# Side-chain requirements of a nanobody interface on an actinomycete acetyltransferase

The site on this acetyltransferase from Actinomycetes posed a problem of mixed chemistry. Its strands presented methionine, valine and leucine side chains, while the adjoining loops carried acidic residues on one stretch and basic residues on another. A binder had to cover the nonpolar surface while accommodating both kinds of charge. The starting design was a 121-residue nanobody.

Target sequence: MDVAVSDAPERKRYEARTGDEVAGFAEYMLTDEMIVFTHTEVDPAYEGKGVGGALVRGALDHVRGSGRSVLPLCPFVKGWIQRHPDYADMVYKGRPSRVSD

Starting nanobody: QVQLVESGGGLVQAGGSLRLSCAASGRILSDSLMGWFRQAPGKEREFVAVVKWSSGSADYAHSVKGRFTISRDNAKNTVYLQMNSLKPEDTAVYYCAVIQPVDPFNAEIYWGQGTQVTVSS

This is the structural model for those sequences.
Amino acid sequence: MDVAVSDAPERKRYEARTGDEVAGFAEYMLTDEMIVFTHTEVDPAYEGKGVGGALVRGALDHVRGSGRSVLPLCPFVKGWIQRHPDYADMVYKGRPSRVSD
Amino acid sequence: QVQLVESGGGLVQAGGSLRLSCAASGRILSDSLMGWFRQAPGKEREFVAVVKWSSGSADYAHSVKGRFTISRDNAKNTVYLQMNSLKPEDTAVYYCAVIQPVDPFNAEIYWGQGTQVTVSS
Repeated sequence: MDVAVSDAPERKRYEARTGDEVAGFAEYMLTDEMIVFTHTEVDPAYEGKGVGGALVRGALDHVRGSGRSVLPLCPFVKGWIQRHPDYADMVYKGRPSRVSD
Repeated sequence: QVQLVESGGGLVQAGGSLRLSCAASGRILSDSLMGWFRQAPGKEREFVAVVKWSSGSADYAHSVKGRFTISRDNAKNTVYLQMNSLKPEDTAVYYCAVIQPVDPFNAEIYWGQGTQVTVSS
């Protein structure tokens, strides 16, 4: 289904909208250099219609223009990026303090 | 380089409370995040709570929101997790982490060794 994905900074989330209705959202926290995705939710009425994938793609495309890297603490965003390696360049990779995992 | 030591885990009955501590050695940069993650047997490690080191601003996994509170004490290089209204589903090894950006595309992530939390019904 077609959704419009936009940043809602007053609510600290990206939203996927169909008309006036929010079909899903991805909550975040900002630092100077990172956008940290903490929770993603798709309204049960819109499950299985590609809303979650459209939401994450739209959010990441917008973030790419912002100069921040992505820290995907949310399992949905993390899993989506793992399945879409073209977006891996946006993710903080981390350095292990002892042994790489 | 940062080393992390967790403490405060244990066995508690459902509905009870625990407070975890994580002491960091080394300098934590002001734009760092500190957080708690947990791993139950047979599951992937999952995000629990994160706090901005500079401001104390925090966010939570929805499964713990309203029950858990993360805080930090910059002077002691320590982050805390107050866990109230514990449920058997909260049973896991809890890991402290520090995430420090080092350049636009890289961060250093430091993990503790974990502390066991077991919630009995």

Residues are numbered sequentially along each chain, not by an antibody convention. All structures and effects on binding were computed rather than measured. Each variant was made from the running best, initially the starting design, and compared with it.

## CDR3 and CDR1 at the margins of the site

The first mutation, P101L, replaced a CDR3 proline that rested against the target's Met34 and Tyr92. It was predicted to be a regression from the running best. Leucine kept those partners and reached the target's Glu33, but the salt bridge from binder Glu108 to target Arg95 disappeared. The proline ring may have held the loop in a shape that leucine could not maintain.

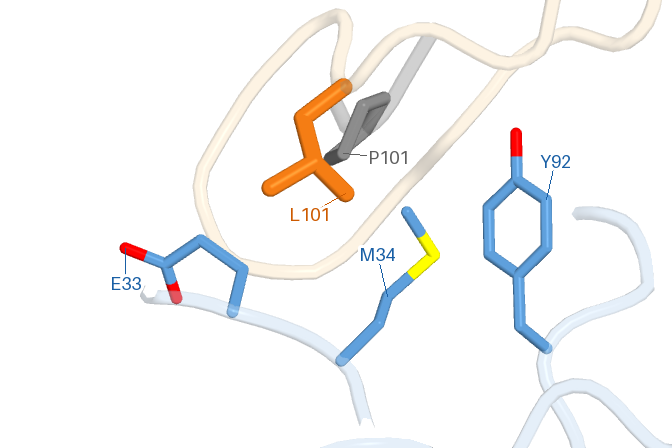
P101L beside target Glu33, Met34 and Tyr92, with the old side chain in gray, the new one in orange and target residues in blue. Dashes in these pictures mark polar contacts in a single prediction; a bond that most other predictions lack is treated as absent in the text.

The next variant combined D31V, N106Y and A107V. In CDR1, Asp31 lay near the target's like-charged Glu33. In CDR3, Asn106 grazed target Tyr92 and Lys93, while Ala107 lay on Tyr92 and shared a backbone hydrogen bond with Arg95. Together the mutations made no difference to predicted binding. Val31 had no lasting contact, Tyr106 settled on target Arg95 and Pro96, and Val107 added a backbone bond to Lys93. Either these changes mattered little or their effects cancelled.

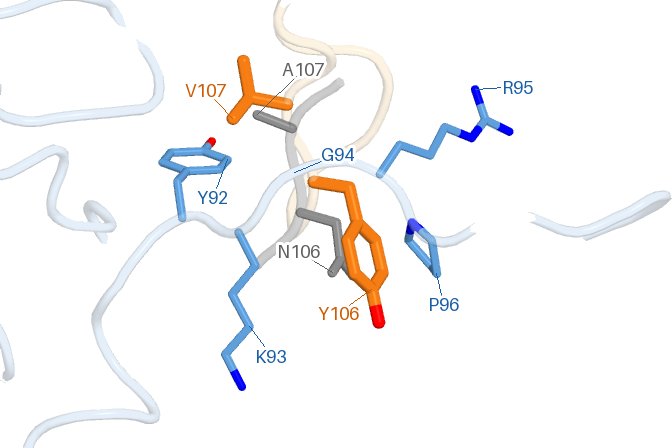
A107V and N106Y with the target segment from Tyr92 to Pro96.

D103E lengthened a CDR3 acid that only brushed the target's Glu33 and Tyr92. After this mutation, the nanobody was predicted to bind as before. Glu103 found no regular partner, although binder Phe105 now met target Ser69. The position appeared peripheral enough to accept either acid.

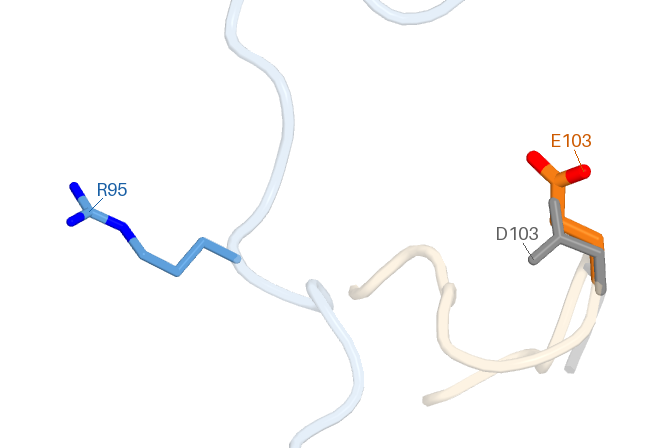
D103E near target Arg95.

L33Q, P104K and I109A were introduced together. Leu33 of CDR1 had nestled among the target's Thr31, Met34 and Val36, the backbone of Pro104 had hydrogen-bonded to target Ser69, and Ile109 had covered target Gly94. The variant was expected to fall far short of the running best. No reliable binding arrangement emerged. Placing a polar amide on a largely nonpolar patch was a plausible cause, but the CDR3 mutations could also have contributed.

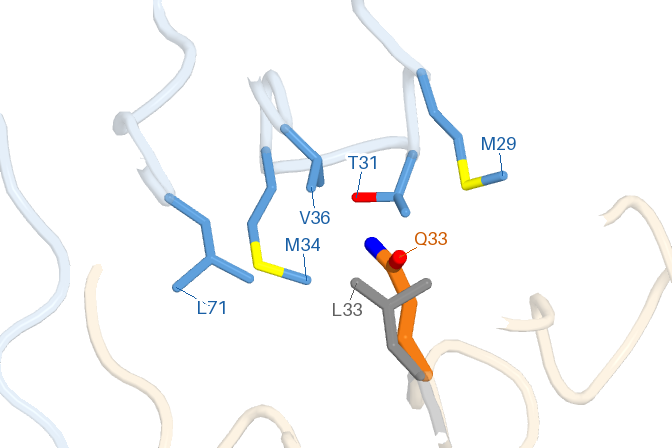
L33Q laid onto the earlier design's pose, with target Met29, Thr31, Met34, Val36 and Leu71.

E108A removed the CDR3 glutamate that lay along the target's Arg95 and formed a salt bridge with it. The variant was predicted to keep the affinity of the running best. Alanine scarcely reached the arginine, so the ion pair had apparently contributed little, as is common where water competes for both charges.

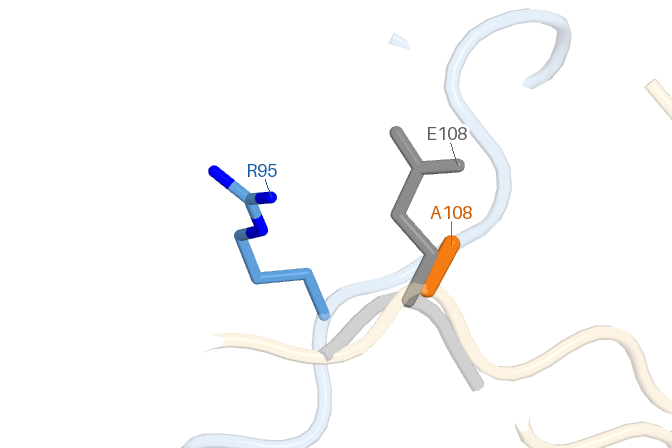
E108A opposite target Arg95.

L33G and P101V altered two binder residues that shared the target's Met34, with Leu33 also touching Thr31 and Val36, and Pro101 touching Tyr92. The pair was a large predicted regression, and the nanobody could no longer be placed with confidence. Glycine removed the leucine's nonpolar cover, and valine removed the proline's backbone constraint. Both positions had featured in earlier losses, so neither could be assigned the whole effect.

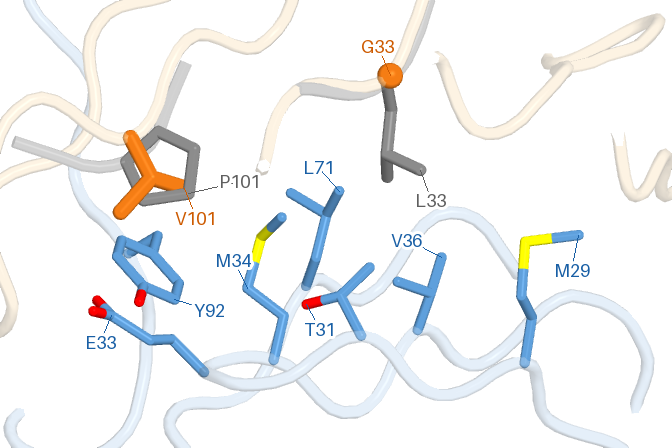
L33G and P101V laid onto the earlier design's pose, with target residues including Thr31, Met34, Val36 and Tyr92.

V102I and I109T changed a CDR3 valine at the fringe of target Arg95 and the isoleucine over target Gly94. They left predicted binding essentially unchanged. Ile102 made no persistent contact, and Thr109 skimmed the target from Gly94 to Ser97. The Glu108 salt bridge and a hydrogen bond from binder His62 to target Glu27 were lost, suggesting that neither was essential.

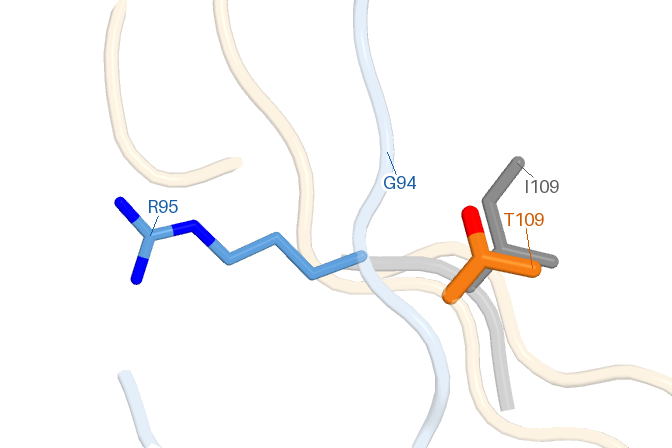
I109T beside target Gly94 and Arg95.

E108D shortened the acid that was paired with and packed against target Arg95. After this mutation, the nanobody was again expected to bind as before. Aspartate kept the salt bridge but not the packing. Since alanine had served equally well, neither length nor charge seemed important here.

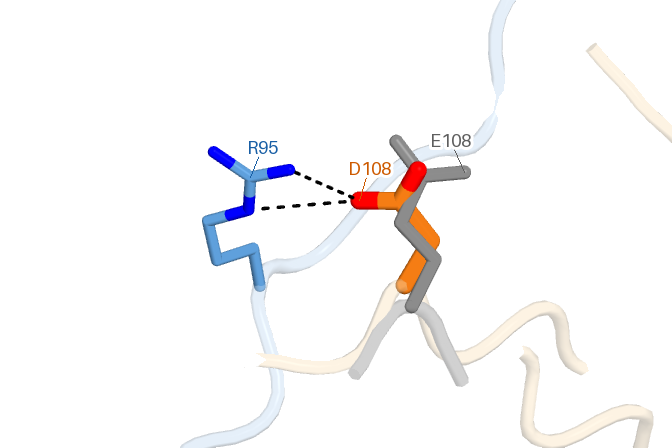
E108D opposite target Arg95.

## CDR2 and the surface around target Met29

The next variant carried K52L, A58T and P104Q. In CDR2, Lys52 lay across the target's Met29 and Thr31 and hydrogen-bonded to the backbone of Leu30, while Ala58 just reached Met29. Pro104 supplied the backbone bond to target Ser69. The variant was expected to surpass the running best, and all three mutations were carried forward. Leu52 kept the packing without the hydrogen bond, and Thr58 and Gln104 reproduced their predecessors' contacts. Leucine may have covered the methionine without the cost of partly burying a charge, although its contribution was not isolated.

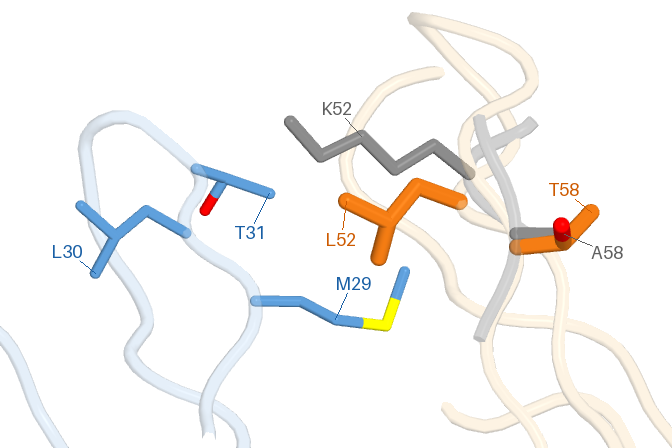
K52L and A58T with target Met29, Leu30 and Thr31.

L52I and D103E followed, changing the leucine on target Met29 and Thr31 and the aspartate that grazed target Tyr92. This variant was predicted to gain affinity and became the running best. Both new residues kept the same partners. Elsewhere, binder Asp31 met target Thr31, binder Val50 packed against Met29, and the backbone bond to target Ser69 passed from Gln104 to Phe105. Because D103E had been neutral alone, the shape of isoleucine was the likelier cause, though that earlier comparison used a different background.

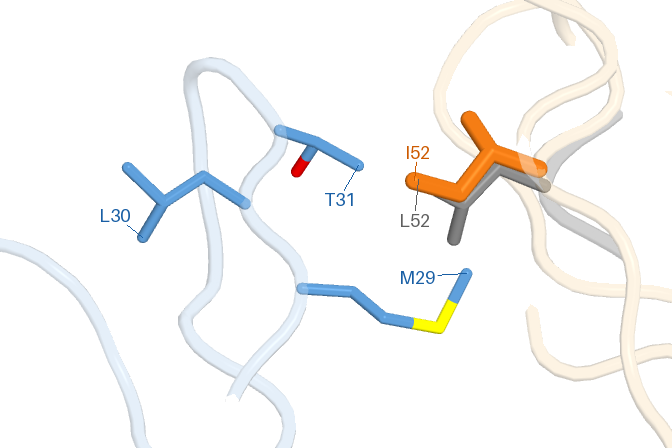
L52I with target Met29, Leu30 and Thr31.

I52V removed a single carbon from the side chain spanning target Met29 and Thr31. It was a predicted regression from the running best. Valine held Thr31 but lost Met29, and binder Asp31 shifted from target Thr31 and Glu33 toward Asp32. Branching near the backbone was evidently insufficient without the length to reach the methionine.

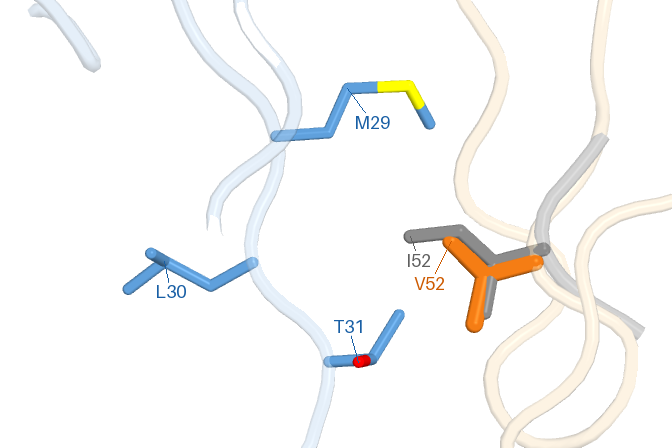
I52V with target Met29, Leu30 and Thr31.

## The outer contacts of the three loops

Q104W and I109S replaced a glutamine that lightly touched target Gly67 and Ser69 and the isoleucine on target Gly94. These mutations made the nanobody bind worse in the prediction. Trp104 found no stable partner, Ser109 only skimmed target Arg95 to Ser97, and binder Leu33 lost target Met34. Uncovering Gly94 might have contributed, but the earlier tolerance of threonine left this uncertain.

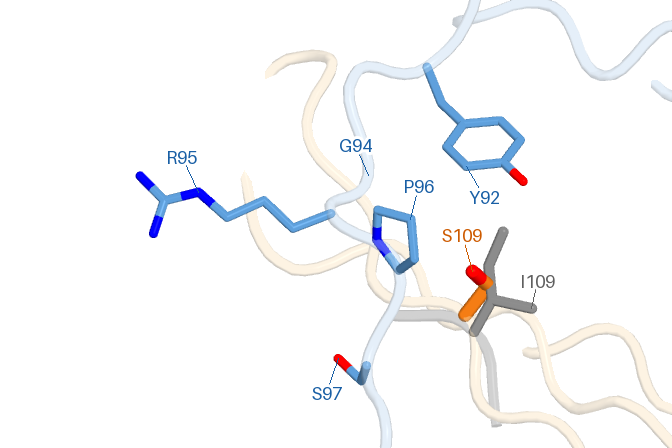
I109S with target Tyr92 and Gly94 to Ser97.

S57L, N106S and A107S were then combined. Ser57 of CDR2 bordered target Met29, Asn106 bordered target Tyr92 and Lys93, and Ala107 rested on Tyr92. After these mutations, the nanobody was predicted to bind much more loosely. Leu57 packed on Met29, Ser106 only grazed Tyr92, and Ser107 added hydrogen bonds to the backbone of Lys93 and Gly94. However, binder Val50 lost target Leu73 and Phe105 lost its bond to Ser69. The local additions may have displaced the wider interface.

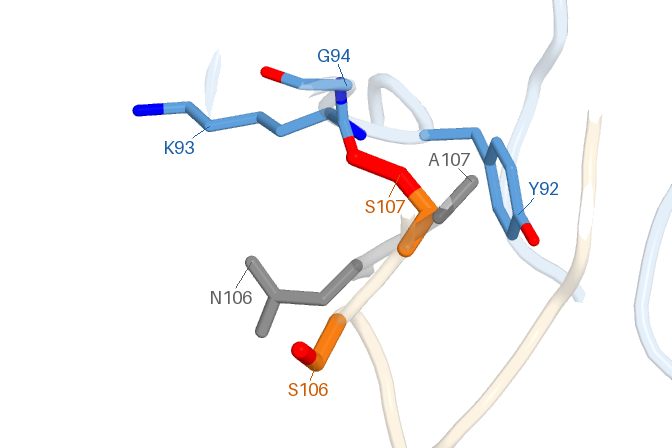
A107S and N106S with target Tyr92, Lys93 and Gly94.

S57Q changed only the serine at the edge of target Met29. The variant was expected to equal the running best. Glutamine packed against the methionine, as leucine had, so extra contact from this position seemed to offer no advantage in itself.

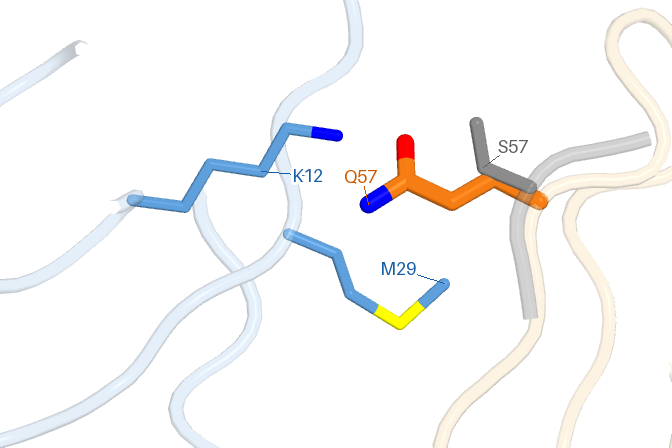
S57Q near target Lys12 and Met29.

I52S and Q104L replaced the isoleucine on target Met29 and Thr31 and the glutamine near target Gly67 and Ser69. The variant was predicted to lose much of its affinity. Ser52 hardly reached Met29, and Leu104 merely brushed Gly67. Binder Leu33 now met Met29, but Asp59 lost it and Val50 lost target Leu73. The result fitted the need for nonpolar reach at position 52 seen with valine, although Q104L could have added to the loss.

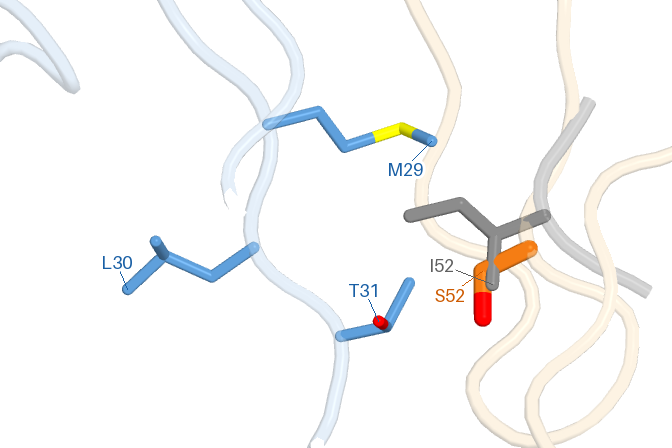
I52S with target Met29, Leu30 and Thr31.

S32A and I109Y altered a CDR1 serine in slight contact with target Met34 and the isoleucine over target Gly94. The pair was a predicted regression. Ala32 had no consistent partner, while Tyr109 left Gly94 for target Leu71 and Pro96. The ring may have been too bulky to lie against the backbone as isoleucine did.

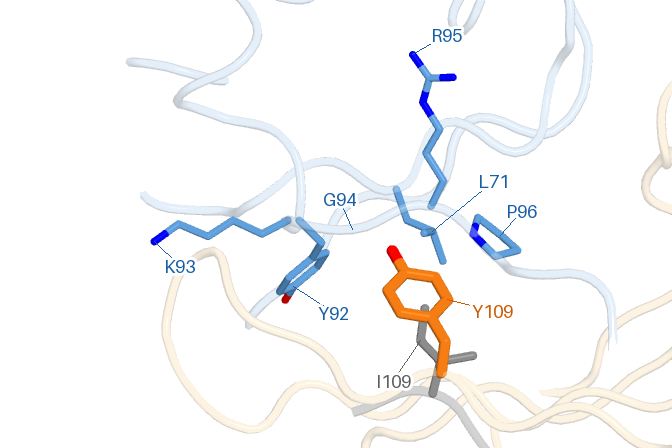
I109Y with target Leu71 and Tyr92 to Pro96.

I99V, Q104M and N106R all fell in CDR3. Ile99 had rested on target Leu71, Gln104 beside target Gly67 and Ser69, and Asn106 beside target Tyr92 and Lys93. The mutations made predicted binding far worse. The nanobody adopted a different pose, with Val99 on target Met29, Met104 near Lys12 and Arg106 in a salt bridge with Asp32. Weaker packing on Leu71, or a positive charge beside the basic Lys93 loop, could have disfavored the original arrangement.

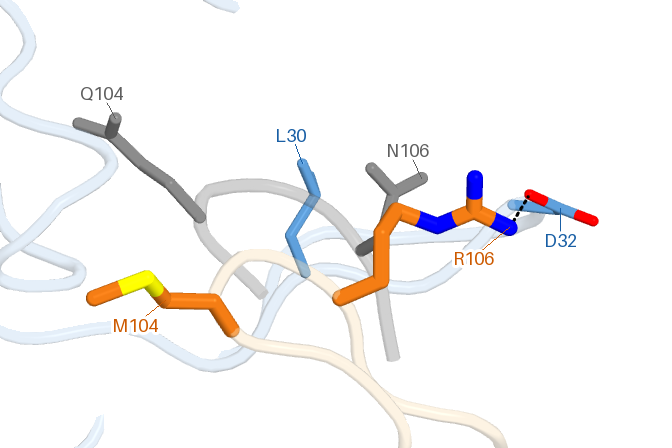
N106R and Q104M with target Leu30 and Asp32, the old binder laid onto the new pose.

N106W replaced the asparagine that skirted target Tyr92 and Lys93. After this mutation, the nanobody was predicted to bind more tightly, and the variant became the running best. Tryptophan packed against Lys93, although binder Pro101 lost target Met34. A broad indole ring suits both the aliphatic stem and the positive charge of lysine. Aromatic character alone might not have sufficed, since tyrosine, in a combined variant, had settled on Arg95 and Pro96 without a net gain.

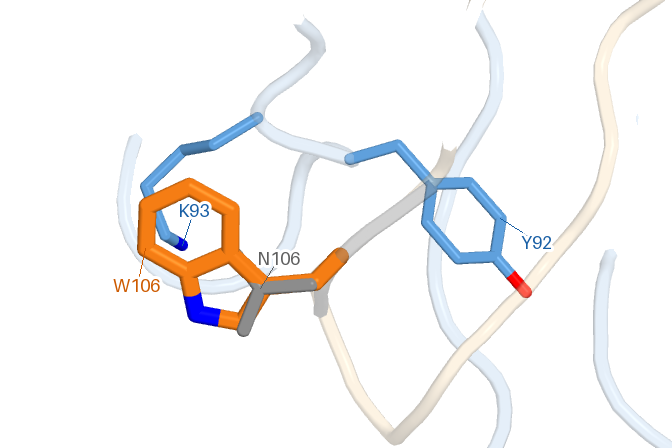
N106W with target Tyr92 and Lys93.

S32A was examined alone, removing the hydroxyl from the serine that grazed target Met34. The variant was expected to equal the running best, which was retained. Alanine again made no lasting contact. This neutrality pointed to I109Y as the likely cause of the earlier paired loss.

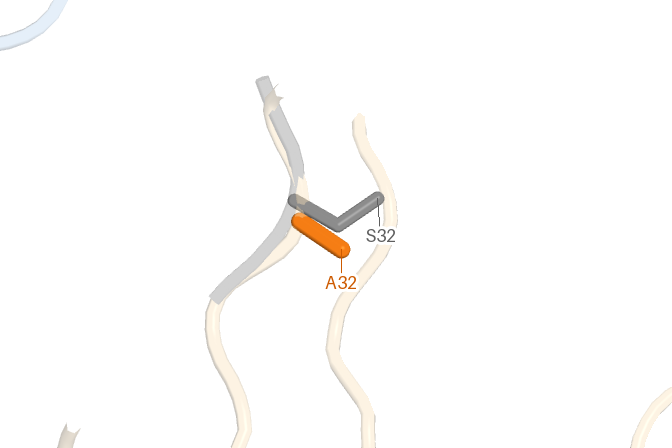
S32A, with no target residue close enough to be drawn.

## The assembled interface

The overall best was the N106W variant, which differed from the start by K52I, A58T, D103E, P104Q and N106W. It was predicted to bind far better than the starting design, with a confidently modelled interface.

Final nanobody: QVQLVESGGGLVQAGGSLRLSCAASGRILSDSLMGWFRQAPGKEREFVAVVIWSSGSTDYAHSVKGRFTISRDNAKNTVYLQMNSLKPEDTAVYYCAVIQPVEQFWAEIYWGQGTQVTVSS

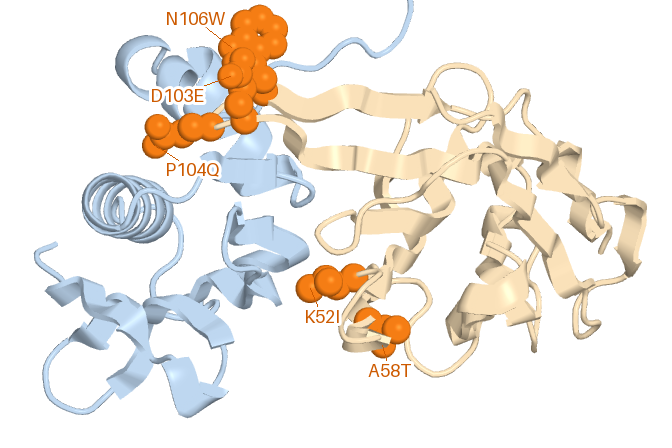
The whole final complex, with the target in pale blue, the binder in pale orange and side chains that differ from the start as orange spheres.

The predictions favored close nonpolar cover of the target's strands. Binder position 52 was best served by isoleucine, reaching both Met29 and Thr31. Leu33 covered target Met34 and Val36, and Ile99 covered Leu71, although these binder residues were changed only in combinations. Binder Phe37, Phe47 and Val50 surrounded target Leu73, and Asp59 hydrogen-bonded to Thr38, but none was varied.

Along the target's Tyr92 to Gly94 loop, the predictions favored proline at binder position 101, tryptophan at 106 and a medium-sized branched residue at 109. Backbone bonds from binder Phe105 and Ala107 to target Lys93 accompanied this packing, and Gln104 bonded to the backbone of Gly67. Binder positions 32, 57, 103 and 108 tolerated some substitution, and the salt bridge to target Arg95 appeared dispensable.

The predictions argued against shortening residue 52, replacing Pro101 with leucine or placing a bulky ring at 109. Less certainly, they disfavored glycine or a polar residue at 33, and serine or arginine at 106. Additional contacts brought no predicted benefit when they came at the expense of the central packing.